Q: The target is a Hahella response regulator containing a CheY-like receiver domain and an HTH DNA-binding domain.

Target sequence: MASDRCRGDNIVRSKRVLVVEDNPDDIALIRRVLDRKDIHCQLEFVDNGAKALYQVQQAKYDLIILDIGLPIANGFEVMSAVRKPGANQHTPIVILTDNVSDDRAKQCMAAGASSVVDKSSNNVTDFYGRIYAIFSYWLTVNHCQLAR

Starting minibinder: MSDELYIYLVRLKSDKEGNTFGLALPAYSEEEAIENAIEDMKPFFEEVGLEPKPDKVITSDKKLPKN

The two are predicted to dock like this:
């Protein structure tokens, strides 16, 4: 199975991130942030909820970034599927979406979101920073909930 | 006084126009949740010229981790 060059052991491995986003400008910005900030991860993009549902059944991810306004299968359906027992049940989900009201944020938390981030386009520099904060926070800190 | 751990959804303001960054995290009070959210996000925001400012707790829910 896997090349020796890729798998000596599991001590040091790349983080795997699923990004569910259909806006090509946002996708391009995310790629640019990772390149400019030297963030190394296996970044996988899908552009609708049905593809996201399929992918979370095929692999374990370290982070899922999800726009809840997706075509085909909406983001709440994706969150519900991820939170079922399985490899991604506890994977951090960051909702990255427009026009986040208090009620929508509550709905996202109830569905299992770890973070809800407004992707407003009124300031491209601040959007760049929010993308950096998402990746750097969730890929570099321990996100295990307190155990009893 | 309670030792009960809740998951709080804390809303931070991340720019001068009030765009928001919500973070769900465990804490023993709303005040602790806000302080922890700011502390957690501040170094990442500052590296890109942003400053996380407190806004409010949107909601909370009791949670017992299972992993």
């Amino acid at each position: 199975m896997a090349s020796d060059r890729c798998r000596g052991d599991n001590i040091v491995r790349s983080k795997r991130v699923l990004v569910v986003e259909d806006n090509p400008d946002d996708i391009a910005l995310i790629r640019r942030v990772l390149d400019r900030k030297d963030i190394h991860c296996q970044l996988e993009f899908v552009d609708n909820g049905a593809k996201a549902l399929y992918q979370v059944q095929q692999a374990k991810y370290d982070l899922i970034i999800l726009d809840i306004g997706l075509p085909i299968a909406n983001g709440f359906e994706v969150m519900s599927a991820v939170r079922k027992p399985g490899a991604n049940q506890h994977t951090p989900i960051v909702i990255l979406t427009d026009n986040v009201s208090d009620d929508r944020a509550k709905q996202c938390m109830a569905a299992g979101a770890s973070s809800v981030v407004d992707k407003s386009s009124n300031n491209v520099t601040d959007f760049y920073g929010r993308i950096y904060a998402i990746f750097s926070y969730w890929l570099t800190v321990n996100h295990c909930q307190l155990a009893r | 006084m309670s030792d009960e751990l809740y998951i709080y959804l804390v809303r931070l303001k991340s720019d001068k126009e009030g765009n928001t960054f919500g973070l769900a995290l465990p804490a023993y009070s709303e005040e602790e949740a806000i302080e922890n959210a700011i502390e957690d996000m501040k170094p990442f925001f500052e590296e890109v010229g942003l400053e996380p400012k407190p806004d409010k707790v949107i909601t909370s829910d009791k949670k017992l981790p299972k992993n």

All structures and binding outcomes here are computed predictions, not measurements.

How does D55E, in the binder's third strand, compare with the starting design?

A: It probably underperforms it. D55 has no steady contact with the target, and the mutant cannot be placed reliably. Glutamate keeps the charge and adds one methylene, so the contacts leave this loss unexplained. The start remains the incumbent.

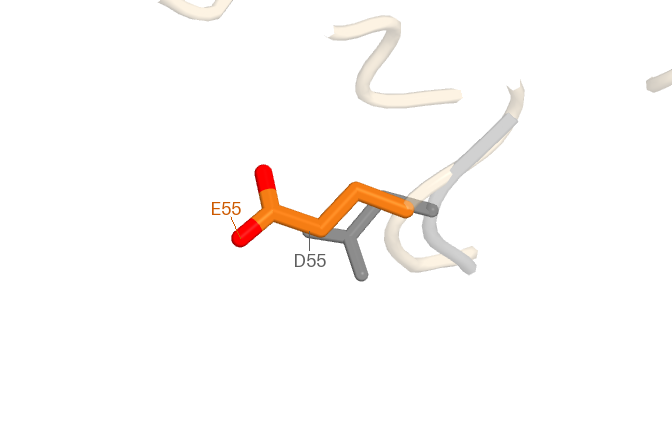
D55E, with the old side chain gray and the new one orange; target residues, otherwise blue, are too distant to appear. In every panel, a dashed line is a polar contact in that particular model; some don't hold up in repeat predictions, and the text doesn't count them.

Q: True or false: V48I, in the binder's first helix, binds less tightly than the incumbent.

A: True, it is predicted to bind less tightly. V48 rests against G129 and Y132 on a target helix, while the mutant's placement is uncertain. Isoleucine may fit poorly because it adds bulk to a stiff, beta-branched side chain.

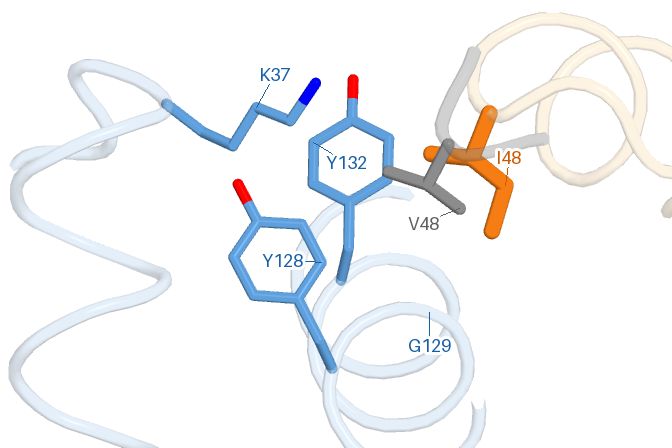
V48I beside target K37, Y128, G129 and Y132.

Q: Is the effect of F21M, in the binder's second strand, positive, negative or null for affinity?

A: Negative, by prediction. F21 nestles among target V117, R130 and I134, and no reliable binding mode emerges with methionine. A flexible chain probably fills that space less well than a broad, flat ring.

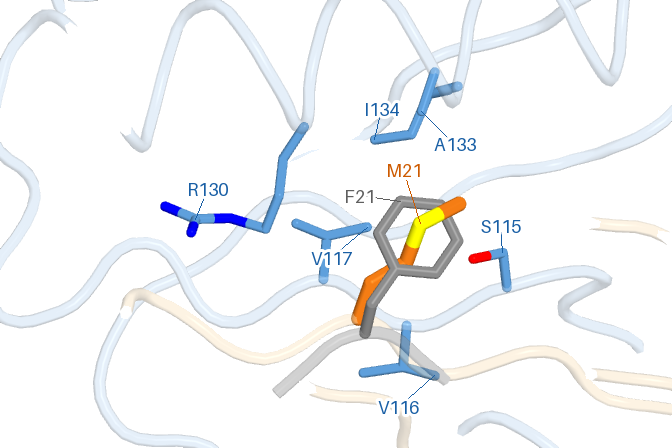
F21M among target V117, R130, A133 and I134.

Q: Does F44Y, in the binder's first helix, raise, lower or preserve binding?

A: It raises predicted binding, and this mutant becomes the incumbent. Both rings lie against target A133, S136 and Y137. Tyrosine keeps the aromatic packing, and its hydroxyl may suit a partly exposed edge, though no new contact accounts for the gain.

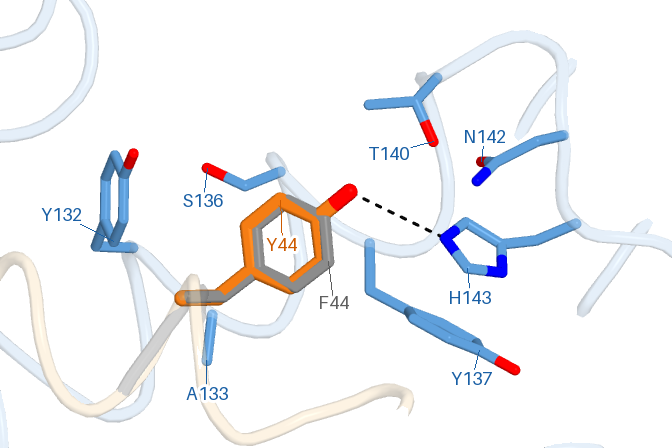
F44Y near target Y132, A133, S136 and Y137.

Q: Would F45V, at the next position, likely compromise the binder's hold?

A: Yes, the modelled hold weakens greatly. F45 reaches target A133, whereas the valine mutant has no dependable bound arrangement. Alanine protrudes so little that the binder probably needs a large side chain to meet it.

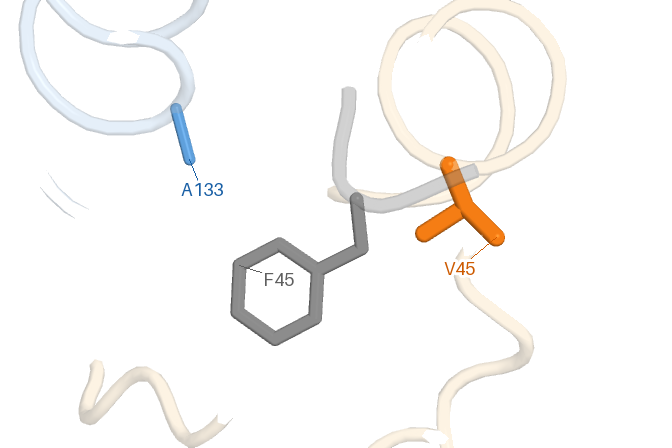
F45V opposite target A133.

Q: Would E47H, further along that binder helix, be a gain or a loss?

A: A large predicted loss. E47 leans on target Y132, and the histidine mutant cannot be positioned with confidence. Losing the negative charge may matter, since target K37 is nearby.

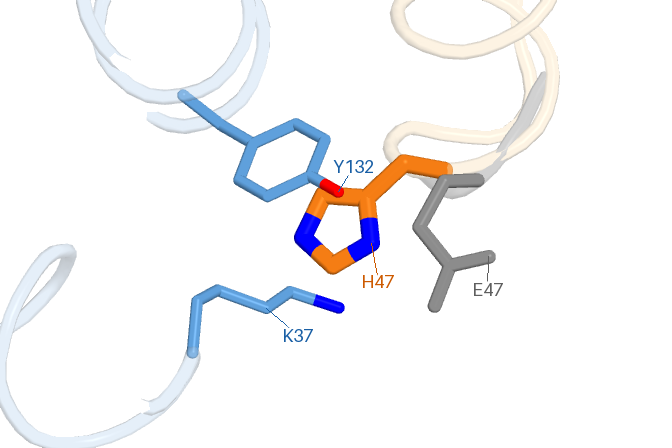
E47H laid onto the incumbent's pose, with target K37 and Y132.

Q: Evaluate L50P, in a binder loop, against the incumbent.

A: It probably underperforms by a wide margin. L50 covers target G129, and with proline the complex is uncertain. Proline has less reach and restricts the backbone, so it may both uncover that spot and distort the loop.

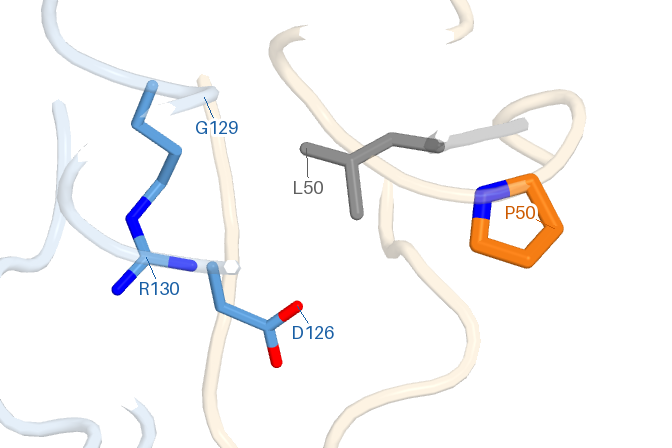
L50P laid onto the incumbent's pose, with target D126, G129 and R130.

Q: True or false: E39Y, in the binder's first helix, weakens binding.

A: False; predicted binding is roughly equal, so the incumbent stays. Neither glutamate nor tyrosine keeps a steady contact with the target. An aromatic ring apparently adds little without a surface to settle on.

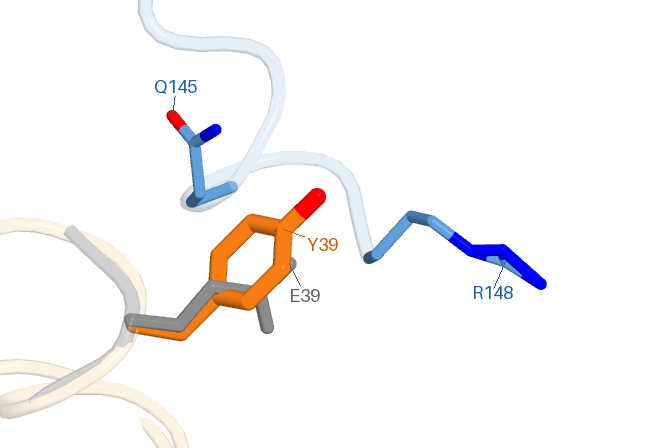
E39Y with target Q145 and R148.

Q: Is the effect of L9V, in the binder's first strand, positive, negative or null?

A: Strongly negative in the prediction. L9 makes hydrophobic contact with target A105 and M109, and the mutant finds no convincing fit. Valine generally suits strands, but it is probably too short to reach this target helix.

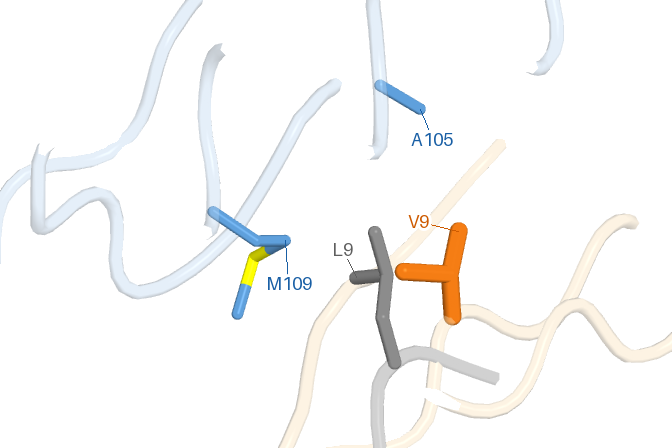
L9V facing target A105 and M109.

Q: Indicate whether N19G, in the loop before the binder's second strand, raises, lowers or preserves binding.

A: It raises predicted binding greatly, and joins F44Y in the incumbent. N19 lies against target R130, while G19 only grazes S120, D126 and R130. The gain probably comes from the backbone: glycine allows turns and close approaches that a side chain hinders.

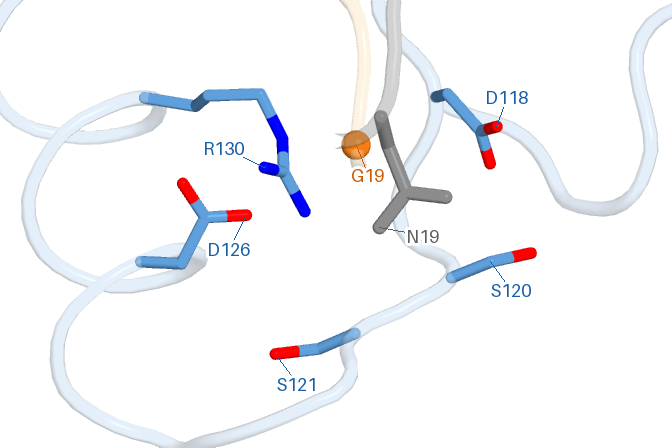
N19G near target D118, S120, D126 and R130.

Q: Would E17D, in the same binder loop, likely compromise the hold?

A: Yes, the hold is expected to weaken. E17 just brushes target N123 and D126. D17 engages more, with a hydrogen bond to S121, a backbone hydrogen bond with N122, packing against D126 and a salt bridge with R130. Binder S14, K16 and M41 also gain contacts, but binder L9 loses target V116, and binder F21 loses R130 and A133. The new contacts may not repay that lost packing.

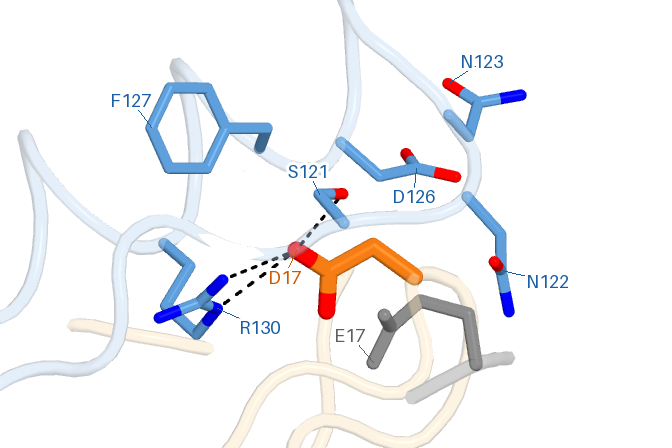
E17D among target S121, N122, D126 and R130.

Q: Would V48K, back in the binder's first helix, be a gain or a loss?

A: A large computed loss. In the incumbent, V48 sits against target Y128, G129 and Y132; the lysine mutant has no trustworthy placement. A positive charge probably suits neither this largely nonpolar patch nor the neighbouring target K37.

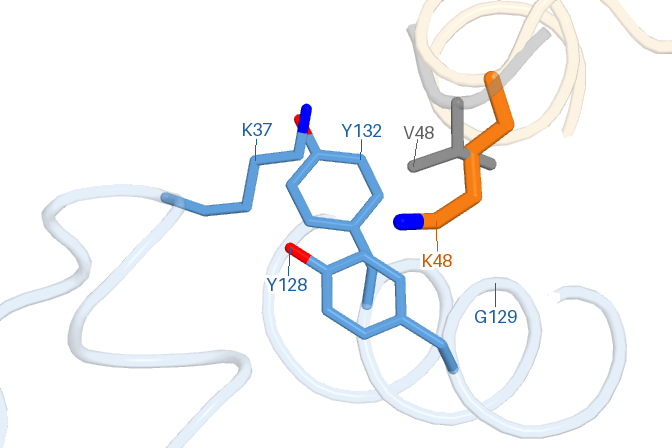
V48K laid onto the incumbent's pose, with target K37, Y128, G129 and Y132.

Q: How does V48M compare with the incumbent?

A: It probably matches it, so valine stays. Methionine keeps the contacts with target Y128, G129 and Y132 and adds K37, while binder F45 loses target A133. The site seems to accept a longer side chain that is both flexible and uncharged, unlike isoleucine or lysine.

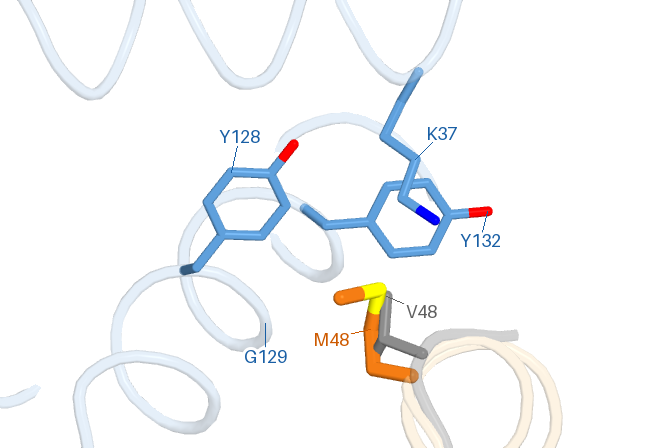
V48M beside target K37, Y128, G129 and Y132.

Q: True or false: the binder loop mutant G19E binds less tightly than the incumbent.

A: True, it is predicted to bind far less tightly. G19 skims target S120, D126 and R130, and glutamate leaves the binding mode unresolved. As with asparagine, a side chain may crowd the turn, and this one could also be repelled by D126.

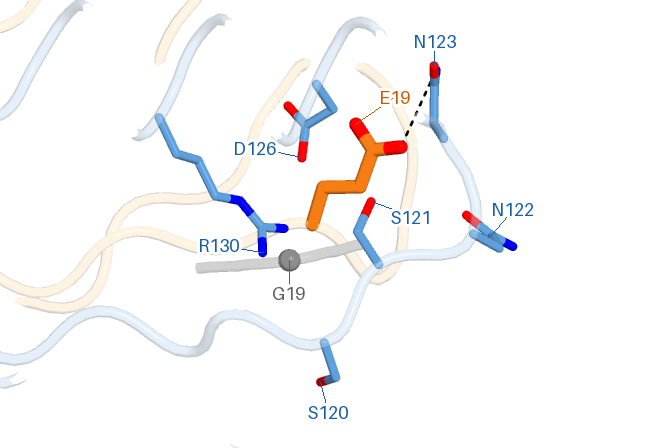
G19E near target S120, N122, D126 and R130.

Q: Is the effect of E17A, in that same loop, positive, negative or null?

A: Null, as modelled, and E17 stays. Like glutamate, alanine makes only glancing contact with target N123 and D126, now with N122 as well. Binder P26 loses target Q145 and binder V48 loses Y128, at no evident cost. The glutamate side chain seems to contribute little.

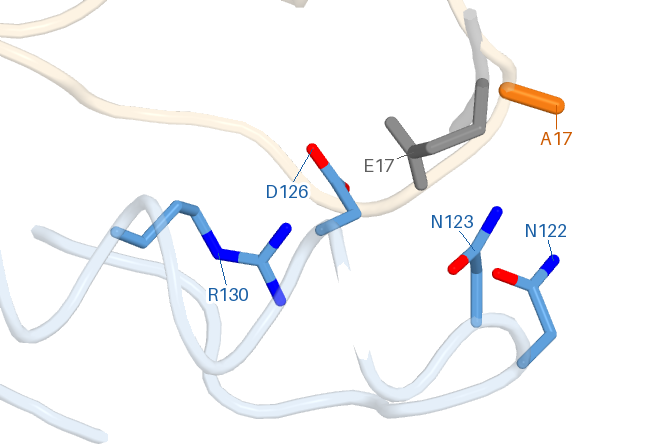
E17A near target N122, N123, D126 and R130.

Q: Does M41Y, in the binder's first helix, raise, lower or preserve binding?

A: It lowers predicted binding sharply. Tyrosine keeps methionine's contact with target Y137 and adds a hydrogen bond to W138, while binder F45, E47 and L50 gain contacts. However, binder F21, L23 and V48 lose target A133, Y137 and Y128, respectively. The rigid ring may push well-seated neighbours out of place.

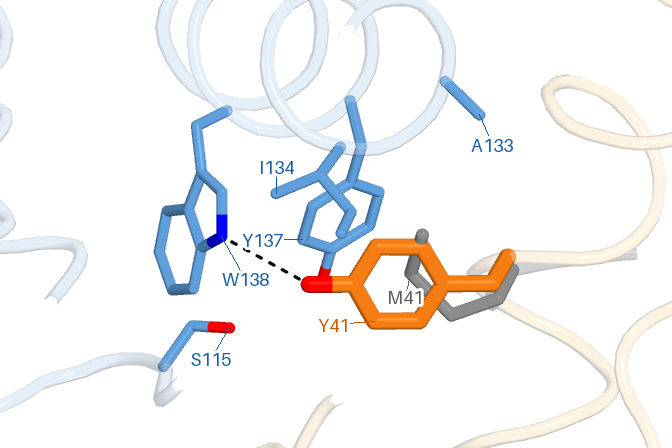
M41Y among target A133, I134, Y137 and W138.

Q: Would M41I likely compromise the hold?

A: Yes, a weaker hold is predicted. Isoleucine still meets target Y137, while binder L50 gains target G129 and binder V48 loses Y128. Those shifts do not clearly explain the loss. Together with the tyrosine mutant, it suggests that methionine's slim, flexible chain fits better than a branch or a ring.

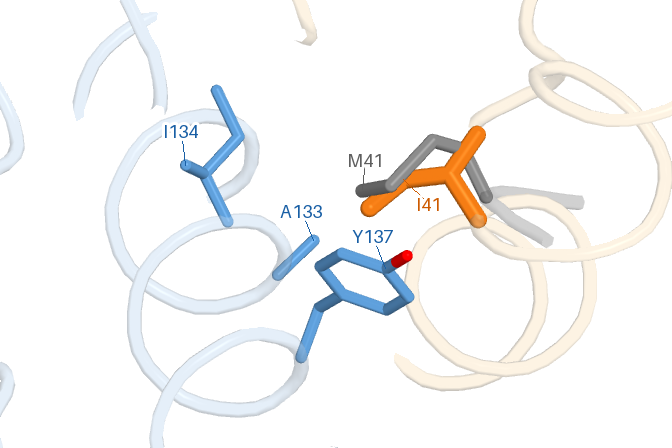
M41I beside target A133, I134 and Y137.

Q: Would I7L, in the binder's first strand, be a gain or a loss?

A: A predicted gain, and the substitution is kept. Both side chains touch target M109; elsewhere, binder L50 gains target D126 and binder P26 loses Q145. Moving the branch one carbon outward may improve the fit against M109, though the contacts alone do not establish why.

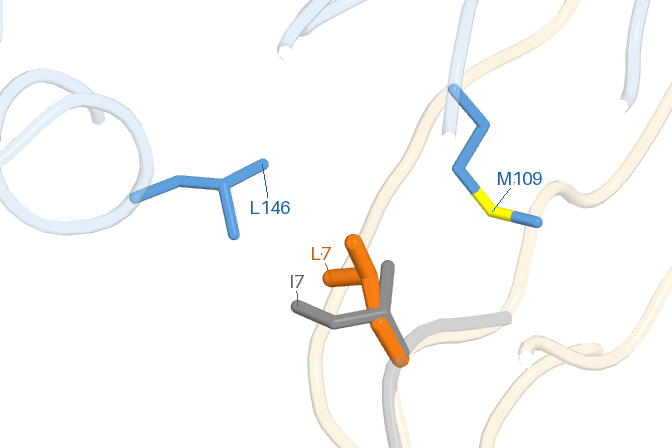
I7L with target M109 and L146.

Q: Which design is best overall?

A: The one carrying I7L+N19G+F44Y, which is predicted to bind far better than the start and has a confidently modelled interface.

Its sequence: MSDELYLYLVRLKSDKEGGTFGLALPAYSEEEAIENAIEDMKPYFEEVGLEPKPDKVITSDKKLPKN

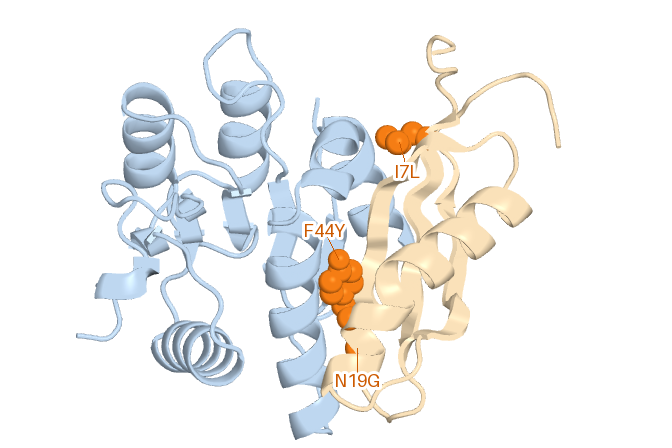
The final complex, with the target pale blue, the binder pale orange and the I7L+N19G+F44Y side chains as orange spheres.

Q: What does this target want from a binder?

A: The predictions favor a paired strand flanked by well-fitted hydrophobic side chains. Binder T20, G22 and A24 form backbone hydrogen bonds with target D118, V116 and S114. Glycine is preferred at binder position 19, where in the final model its backbone bonds to target S120, D126 and R130.

On one flank, they favor leucines at binder positions 7 and 9 against target M109, beside salt bridges from binder R11 and K56 to target D102. On the other, the target helix spanning Y128 to W138 is best covered by phenylalanines at binder positions 21 and 45, methionine at 41, tyrosine at 44, and valine or methionine at 48. Binder L23 and L50 extend that cover, and binder E47 pairs with target K37.

They disfavor shrinking binder residues 9, 21 or 45, putting tyrosine or isoleucine at 41, and introducing aspartate at 17, glutamate at 19, histidine at 47, lysine or isoleucine at 48, proline at 50 or, for unclear reasons, glutamate at 55. Above all, they favor keeping the hydrophobic packing intact over adding polar contacts at its expense.